Researcher: The target is a ketosteroid isomerase-like protein from Actinomycetes: MSGTLQDAFRDGDRMLIQSIYRGHIVGAPHSFAVPMATVLHLRGHRIVSDTDYYNLADLLRQSGLPPTWTPPKG

The starting binder is a nanobody: QVQLVQSGGGLVQAGGSLRLSCAASVRLSSFASIGWYRQAPGKQRELVADILILGEELYADSGKGRFTISRDNAKNTVYLQMNRLKPEDTAVYYCHARLLPSSGGDAWGQGTQVTVSS

Folding the sequences together gives this model.
């Protein structure tokens, strides 16, 4: 599982990172690569939150999984 | 399975300098940030310095003006140059990275002891 940097910018106490989220779901027939946006919230010199946004339906379709697929219980 | 391997550290007299290194098993652009924490005996682990994915450097007050974080993207390595060391800087120093995506948590190096004698 990894992100490939495409672009990023900082505005005040937030940073937006555009990347390609790449990975392979265990048991899936194919790997996936989907655009992802990550918003970091900074407070002083610390990152206090990190939120990732990506299209799950596209991720599942690329992976060769149905849109109703859910992770197996662990 | 990101690994952060630290080197450097050791014993140094007050006023001296040390350089810590941290080599990552993946490209540094895989991290939203990578940097250094330290933990002195009986104290909580605290941030020392951090470098964000675009290269912005963030410093905690304790080492500001004496410590410099830097990176070499070709070597997947981040450095902490520590100058004018004080006995108060004595701690175990840890390399730390925040992964992209963040849902998997953080990566930590093994730690290295820095001891500053008076």
């Amino acid at each position: 599982m990894s992100g490939t940097l495409q672009d990023a910018f900082r505005d005040g106490d937030r940073m937006l990172i555009q990347s390609i989220y790449r990975g392979h779901i265990v048991g899936a027939p194919h790997s996936f690569a989907v655009p992802m946006a990550t918003v970091l919230h900074l407070r002083g010199h610390r990152i206090v939150s990190d939120t990732d946004y990506y299209n799950l339906a596209d991720l599942l379709r690329q992976s060769g999984l149905p849109p109703t697929w859910t992770p197996p219980k662990g | 399975q990101v690994q952060l391997v630290q080197s450097g550290g050791g014993l140094v007299q007050a006023g001296g300098s040390l350089r810590l290194s941290c080599a990552a098993s993946v490209r540094l652009s895989s991290f939203a940030s990578i940097g250094w924490y330290r933990q002195a005996p009986g104290k909580q682990r605290e941030l020392v310095a951090d470098i964000l994915i675009l290269g912005e450097e963030l410093y905690a007050d304790s080492g500001k003006g004496r410590f410099t974080i830097s990176r070499d993207n070709a070597k997947n390595t981040v450095y902490l140059q520590m100058n004018r060391l004080k006995p108060e800087d004595t701690a175990v120093y840890y390399c730390h990275a925040r992964l992209l995506p963040s849902s998997g948590g953080d990566a930590w190096g093994q730690g290295t002891q820095v001891t500053v004698s008076s």

Where do they meet?

Modeller: Mostly on the target's strands, where hydrophobic Leu5, Met15, Ile17, Leu40 and Ile47 are joined by charged Arg10, Asp50 and Asp52. All three binder CDRs take part, and the framework touches target His45 in a loop. Numbering is sequential along each chain, without an antibody scheme. Every structure and binding effect here is computed from a predicted interface, not measured.

Researcher: What does L54F do? In CDR2, Leu54 rests against target Ala8 and Met15.

Modeller: Predicted affinity decreases. No reliable pose emerges, so I can only infer that the ring is too bulky.

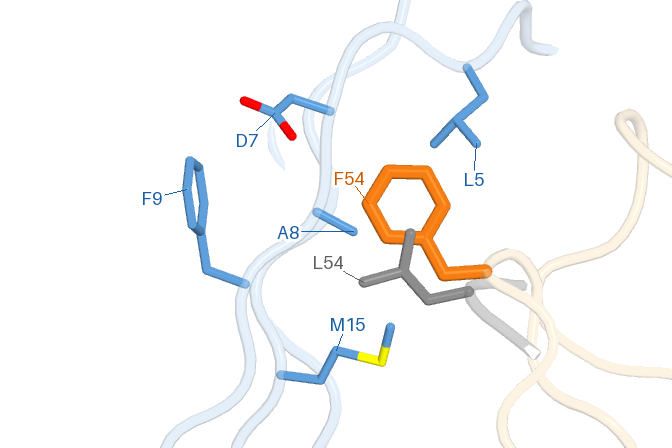
L54F near target Ala8 and Met15, with the old side chain gray, the new one orange and target residues blue. These views use one predicted model apiece and draw its polar contacts as dashes; a bond that most other predictions lack is treated as absent in the text.

Researcher: And L54Y, at the same contacts?

Modeller: A predicted loss, again with an uncertain pose. Adding a hydroxyl apparently does not make a ring acceptable here.

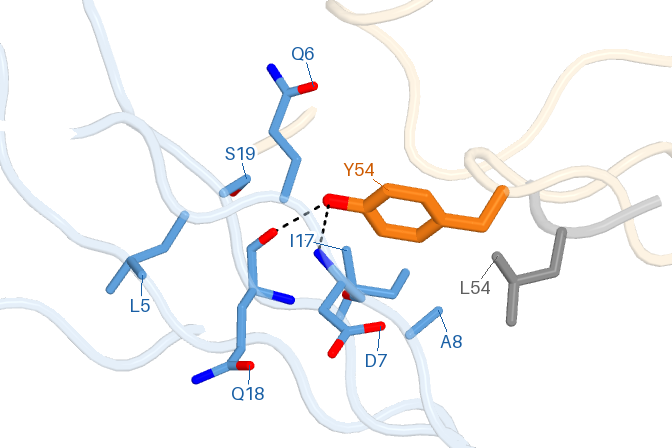
L54Y with target Leu5, Asp7, Ala8 and Ile17.

Researcher: In CDR3, Arg98 touches target Ile47 and Asp50, Pro101 meets target Tyr21, Met36 and Asp52, and Ser103 grazes that Asp52. What about R98Y/P101V/S103R?

Modeller: This step brings a predicted loss. The binder cannot be placed confidently, and the three effects cannot be separated.

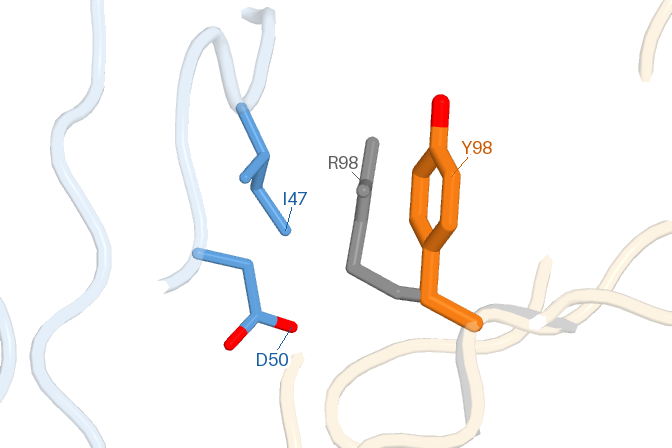
R98Y laid onto the earlier pose, beside target Ile47 and Asp50.

Researcher: L28F/L54N/S102P? Besides Leu54, that replaces binder Leu28, which has no stable contact, and Ser102, which touches target Asp50 and hydrogen-bonds to Asp52.

Modeller: Predicted affinity decreases sharply, with no dependable pose. Proline lacks an amide hydrogen, so it may break the backbone bond to target Asp52.

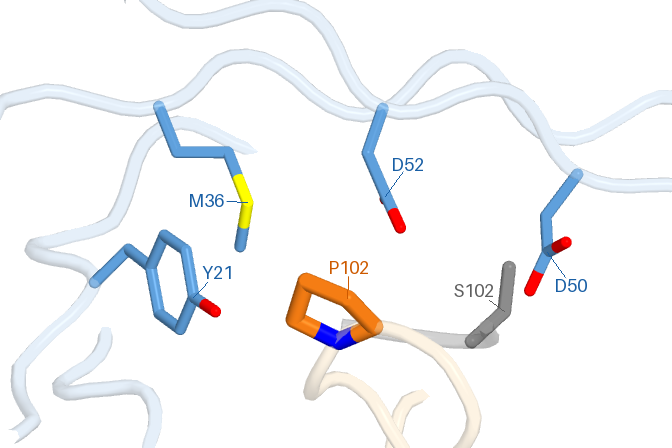
S102P with target Tyr21, Met36, Asp50 and Asp52.

Researcher: A32I/G104L? Ala32 in CDR1 touches target Leu40, while Gly104 in CDR3 has no consistent partner.

Modeller: A predicted gain, making this the incumbent, the design that further steps build on. Binder Ile32 reaches both target Ile17 and Leu40, and Leu104 meets target Met1. Binder Arg98 gains a salt bridge to target Asp50, and Leu100 a backbone bond to target Gly3. Fuller hydrophobic packing plausibly helps, though neither substitution is isolated.

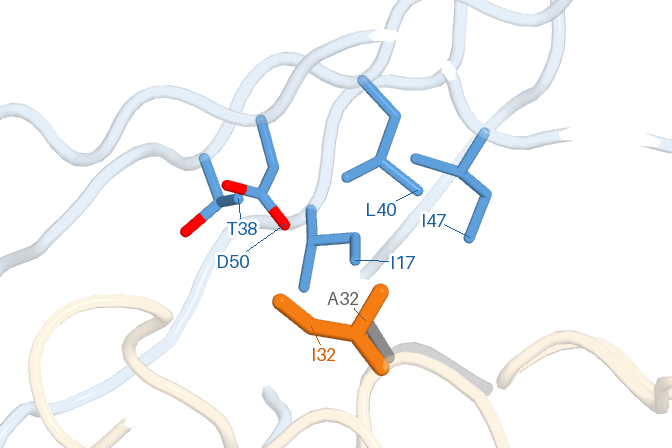
A32I among target Ile17, Thr38 and Leu40.

Researcher: I32S/E57K/S102P? Binder Ile32 has those two partners, Glu57 has none, and Ser102 now hydrogen-bonds to target Asp50 and Asp52.

Modeller: Predicted affinity decreases. Binder Ser32 only brushes target Ile17, Pro102 makes none of those hydrogen bonds, and the Arg98 salt bridge disappears. Lost packing and lost bonds could both contribute.

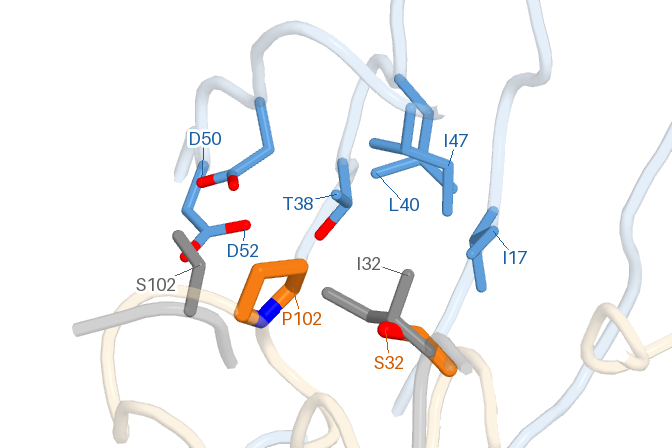
S102P and I32S with target Ile17, Leu40, Asp50 and Asp52.

Researcher: What if that serine alone changes, through S102A?

Modeller: Predicted affinity increases, and the substitution is kept. Alanine retains the packing against target Asp50 and the backbone bond to Asp52, while binder Pro101 picks up target Ser2. The hydroxyl seems dispensable, perhaps because its bonds barely repay the cost of shedding water.

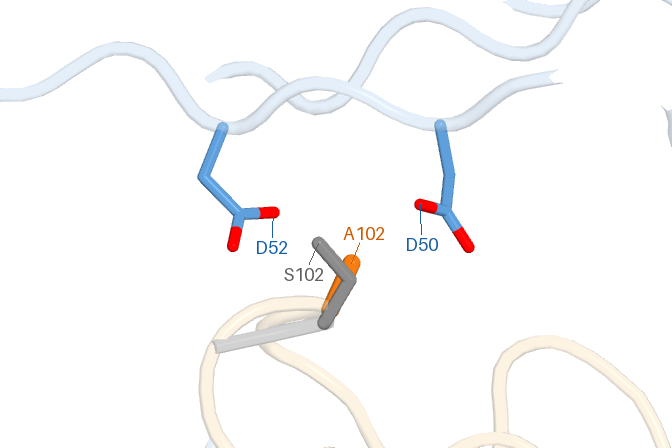
S102A beside target Asp50 and Asp52.

Researcher: L54N/E56D/D106S? Binder Leu54 still meets target Ala8 and Met15, Glu56 pairs with target Arg10, and Asp106 lacks a steady contact.

Modeller: A predicted gain, and all three carry forward. Binder Asn54 keeps target Met15, Asp56 preserves the salt bridge, and Ser29 now touches target Leu5. A more compact CDR2 might seat better, but the credit cannot be divided.

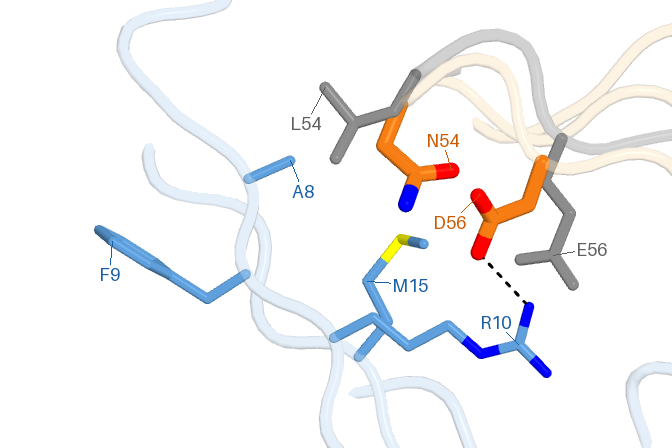
L54N and E56D with target Ala8, Arg10 and Met15.

Researcher: How about the reversions I32A/N54L? Ile32 spans target Ile17 and Leu40, and Asn54 touches target Met15.

Modeller: The predicted loss is large. Binder Leu54 reaches target Ala8, Phe9 and Met15, but Ala32 gives up target Ile17, and Ser103 loses a backbone bond to target Asp52. Extra CDR2 packing apparently cannot compensate for loosening elsewhere.

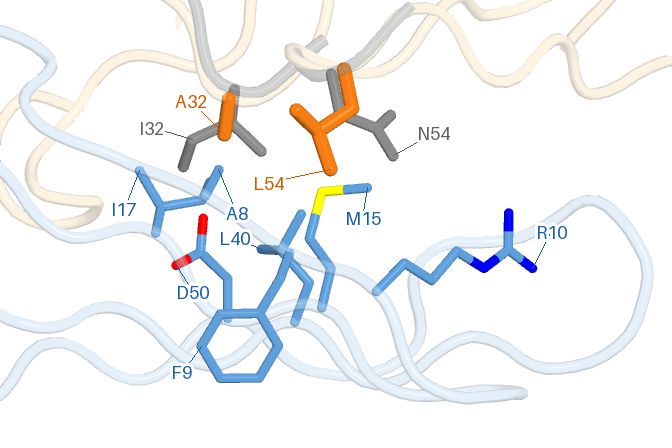
N54L and I32A with target Ala8, Phe9, Met15, Ile17 and Leu40.

Researcher: F31L/S33A/I34M? Of these CDR1 residues, only Ser33 even grazes the target, at Ile47.

Modeller: Predicted affinity increases, giving a new incumbent. The new side chains add no contacts, but binder Ser29 and Ser30 gain hydrogen bonds to the target backbone at Leu5 and Gly3, respectively. That suggests an indirect effect on loop shape.

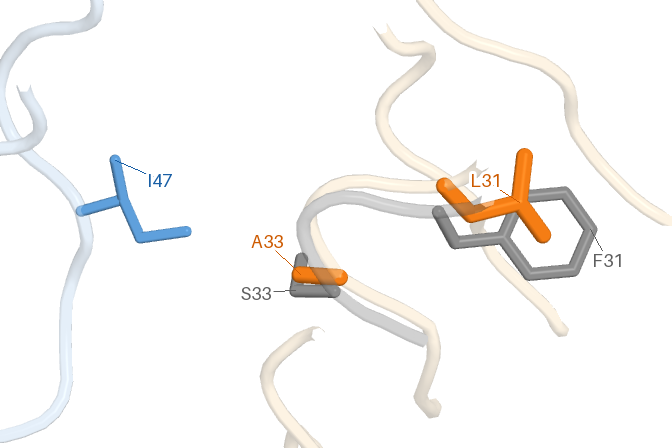
S33A and F31L with target Ile47.

Researcher: P101L? The proline sits against target Ser2, Tyr21, Met36 and Asp52.

Modeller: A large predicted loss. Leucine keeps only Tyr21 and Met36, and both new CDR1 hydrogen bonds vanish. Proline's rigid ring probably holds CDR3 in a shape that supports the wider interface.

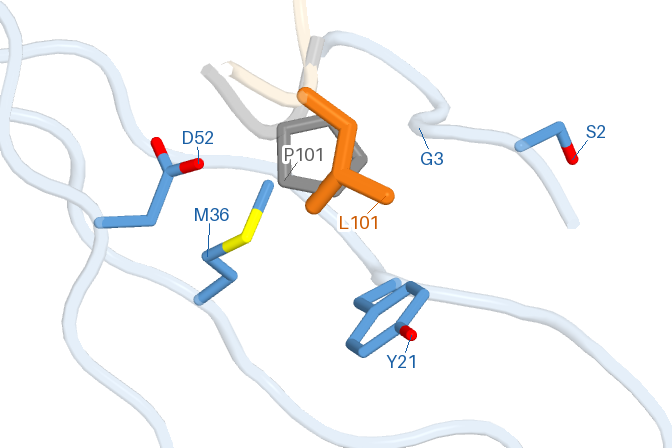
P101L among target Ser2, Tyr21, Met36 and Asp52.

Researcher: S30G/Y59R/R98W? Binder Ser30 bonds to target Gly3, Tyr59 skims target His45, and Arg98 engages target Ile47 and Asp50.

Modeller: Predicted affinity decreases steeply. The pose shifts, with Trp98 lying against target Leu42, His45, Arg46 and Ile47. The salt bridge and the bond to target Gly3 are gone, and binder Arg59 finds no partner. A bulky neutral ring may be a poor replacement for the charge pair.

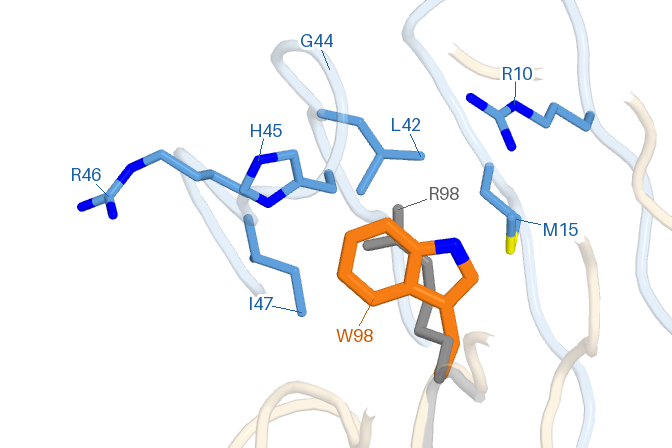
R98W, with the old binder laid onto the new pose, near target Leu42, His45, Arg46 and Ile47.

Researcher: D56E/L58V/S103K? Binder Asp56 pairs with target Arg10, Leu58 touches target His45, and Ser103's backbone bonds to target Asp52.

Modeller: That gives a large predicted loss. Glu56 and Val58 keep those partners, while Lys103 bonds instead to target Tyr21 and Tyr54. Contacts elsewhere with target Ile17, His45 and Ile47 drop out, so the new bonds may come at the expense of packing.

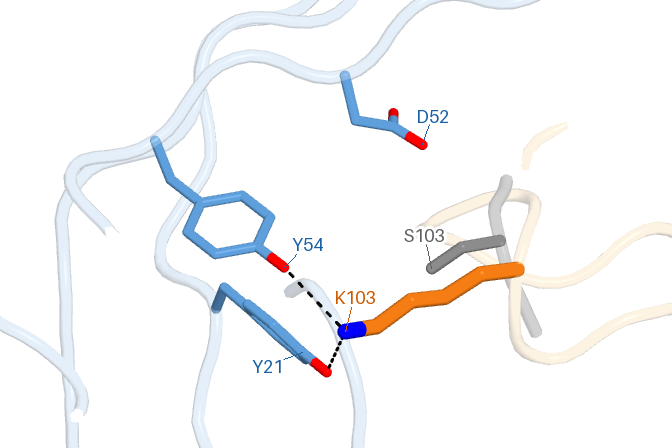
S103K with target Tyr21, Asp52 and Tyr54.

Researcher: A102P by itself? Alanine touches target Asp50 and bonds through its backbone to Asp52.

Modeller: Predicted affinity decreases greatly. Proline contacts target Thr38 and Asp50, but the backbone bond and binder Arg98's salt bridge are lost. The missing amide hydrogen is a likely cause, consistent with both earlier prolines here.

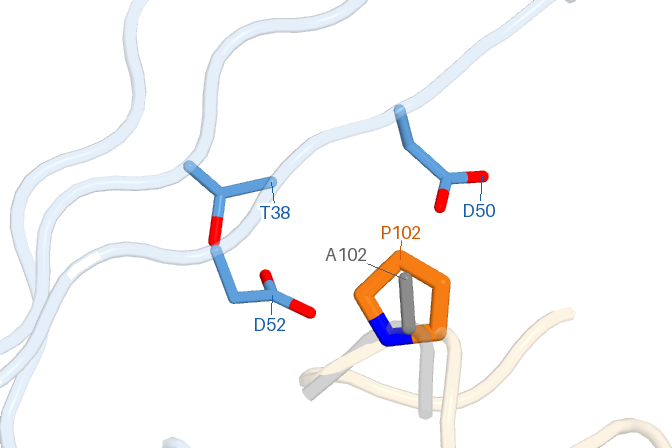
A102P beside target Thr38, Asp50 and Asp52.

Researcher: S29G? This serine shares a backbone hydrogen bond with target Leu5.

Modeller: Predicted affinity is essentially unchanged, and the incumbent stays. Glycine makes the same bond, so the side chain seems to matter little.

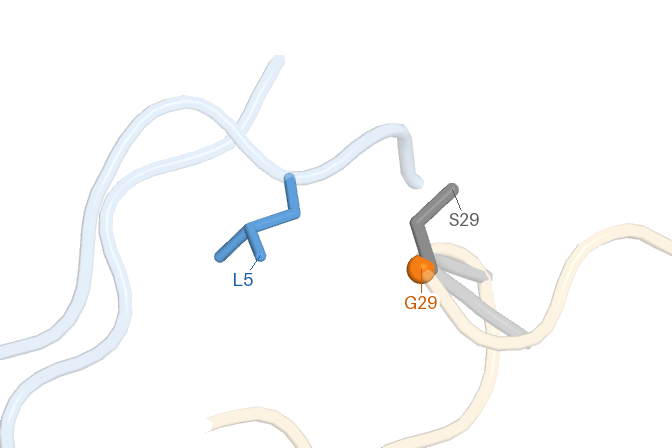
S29G beside target Leu5.

Researcher: S30M/D56Y/A102G? The old residues bond to target Gly3, Arg10 and Asp52, respectively.

Modeller: A large predicted loss, without a trustworthy pose to explain it. Removing the charge opposite target Arg10 is one possible cost.

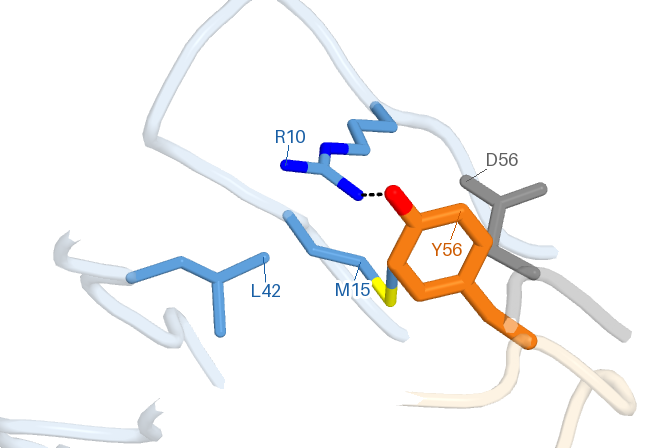
D56Y with target Arg10, Met15 and Leu42.

Researcher: I53F/N54G/P101V? Binder Ile53 lies against target Leu5 and Ile17, Asn54 against target Met15, and Pro101 in the patch around target Tyr21.

Modeller: Predicted affinity decreases sharply, and the pose is unresolved. Crowding in CDR2 or looser loops could be responsible.

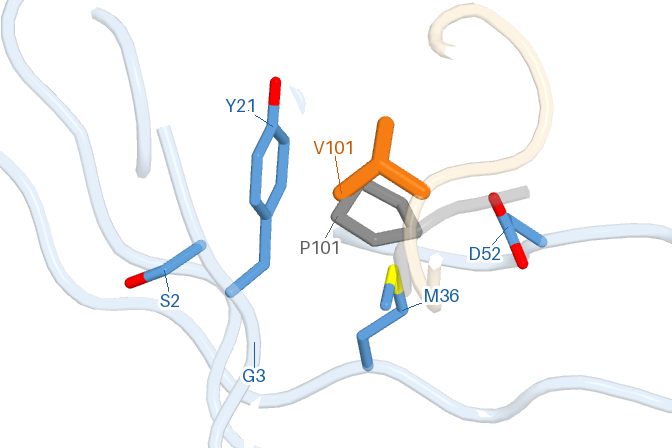
P101V among target Ser2, Tyr21, Met36 and Asp52.

Researcher: Which design comes out best overall?

Modeller: The incumbent carrying F31L/A32I/S33A/I34M/L54N/E56D/S102A/G104L/D106S, a large predicted gain over the start: QVQLVQSGGGLVQAGGSLRLSCAASVRLSSLIAMGWYRQAPGKQRELVADILINGDELYADSGKGRFTISRDNAKNTVYLQMNRLKPEDTAVYYCHARLLPASLGSAWGQGTQVTVSS

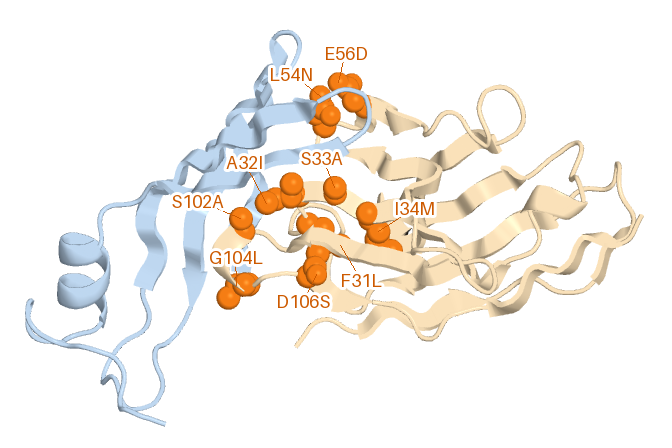
The final complex, with the target pale blue, the binder pale orange and side chains that differ from the start as orange spheres.

Researcher: What does this target want from a binder?

Modeller: The predictions favor aliphatic side chains at binder positions 32, 52, 53 and 100 over the target's hydrophobic strands, with binder Leu47, Leu58 and Ala60 around target His45. They favor an acid at binder 56 facing target Arg10, arginine at 98 facing target Asp50, and a CDR1 shaped to bond with the target backbone at Gly3 and Leu5. Those preferences rest on contacts and combined substitutions.

Single substitutions speak more directly. In the binder, the predictions favor proline at 101 and a small alanine at 102, whose backbone can still bond to target Asp52. They disfavor leucine at 101, proline at 102 and aromatic rings at 54.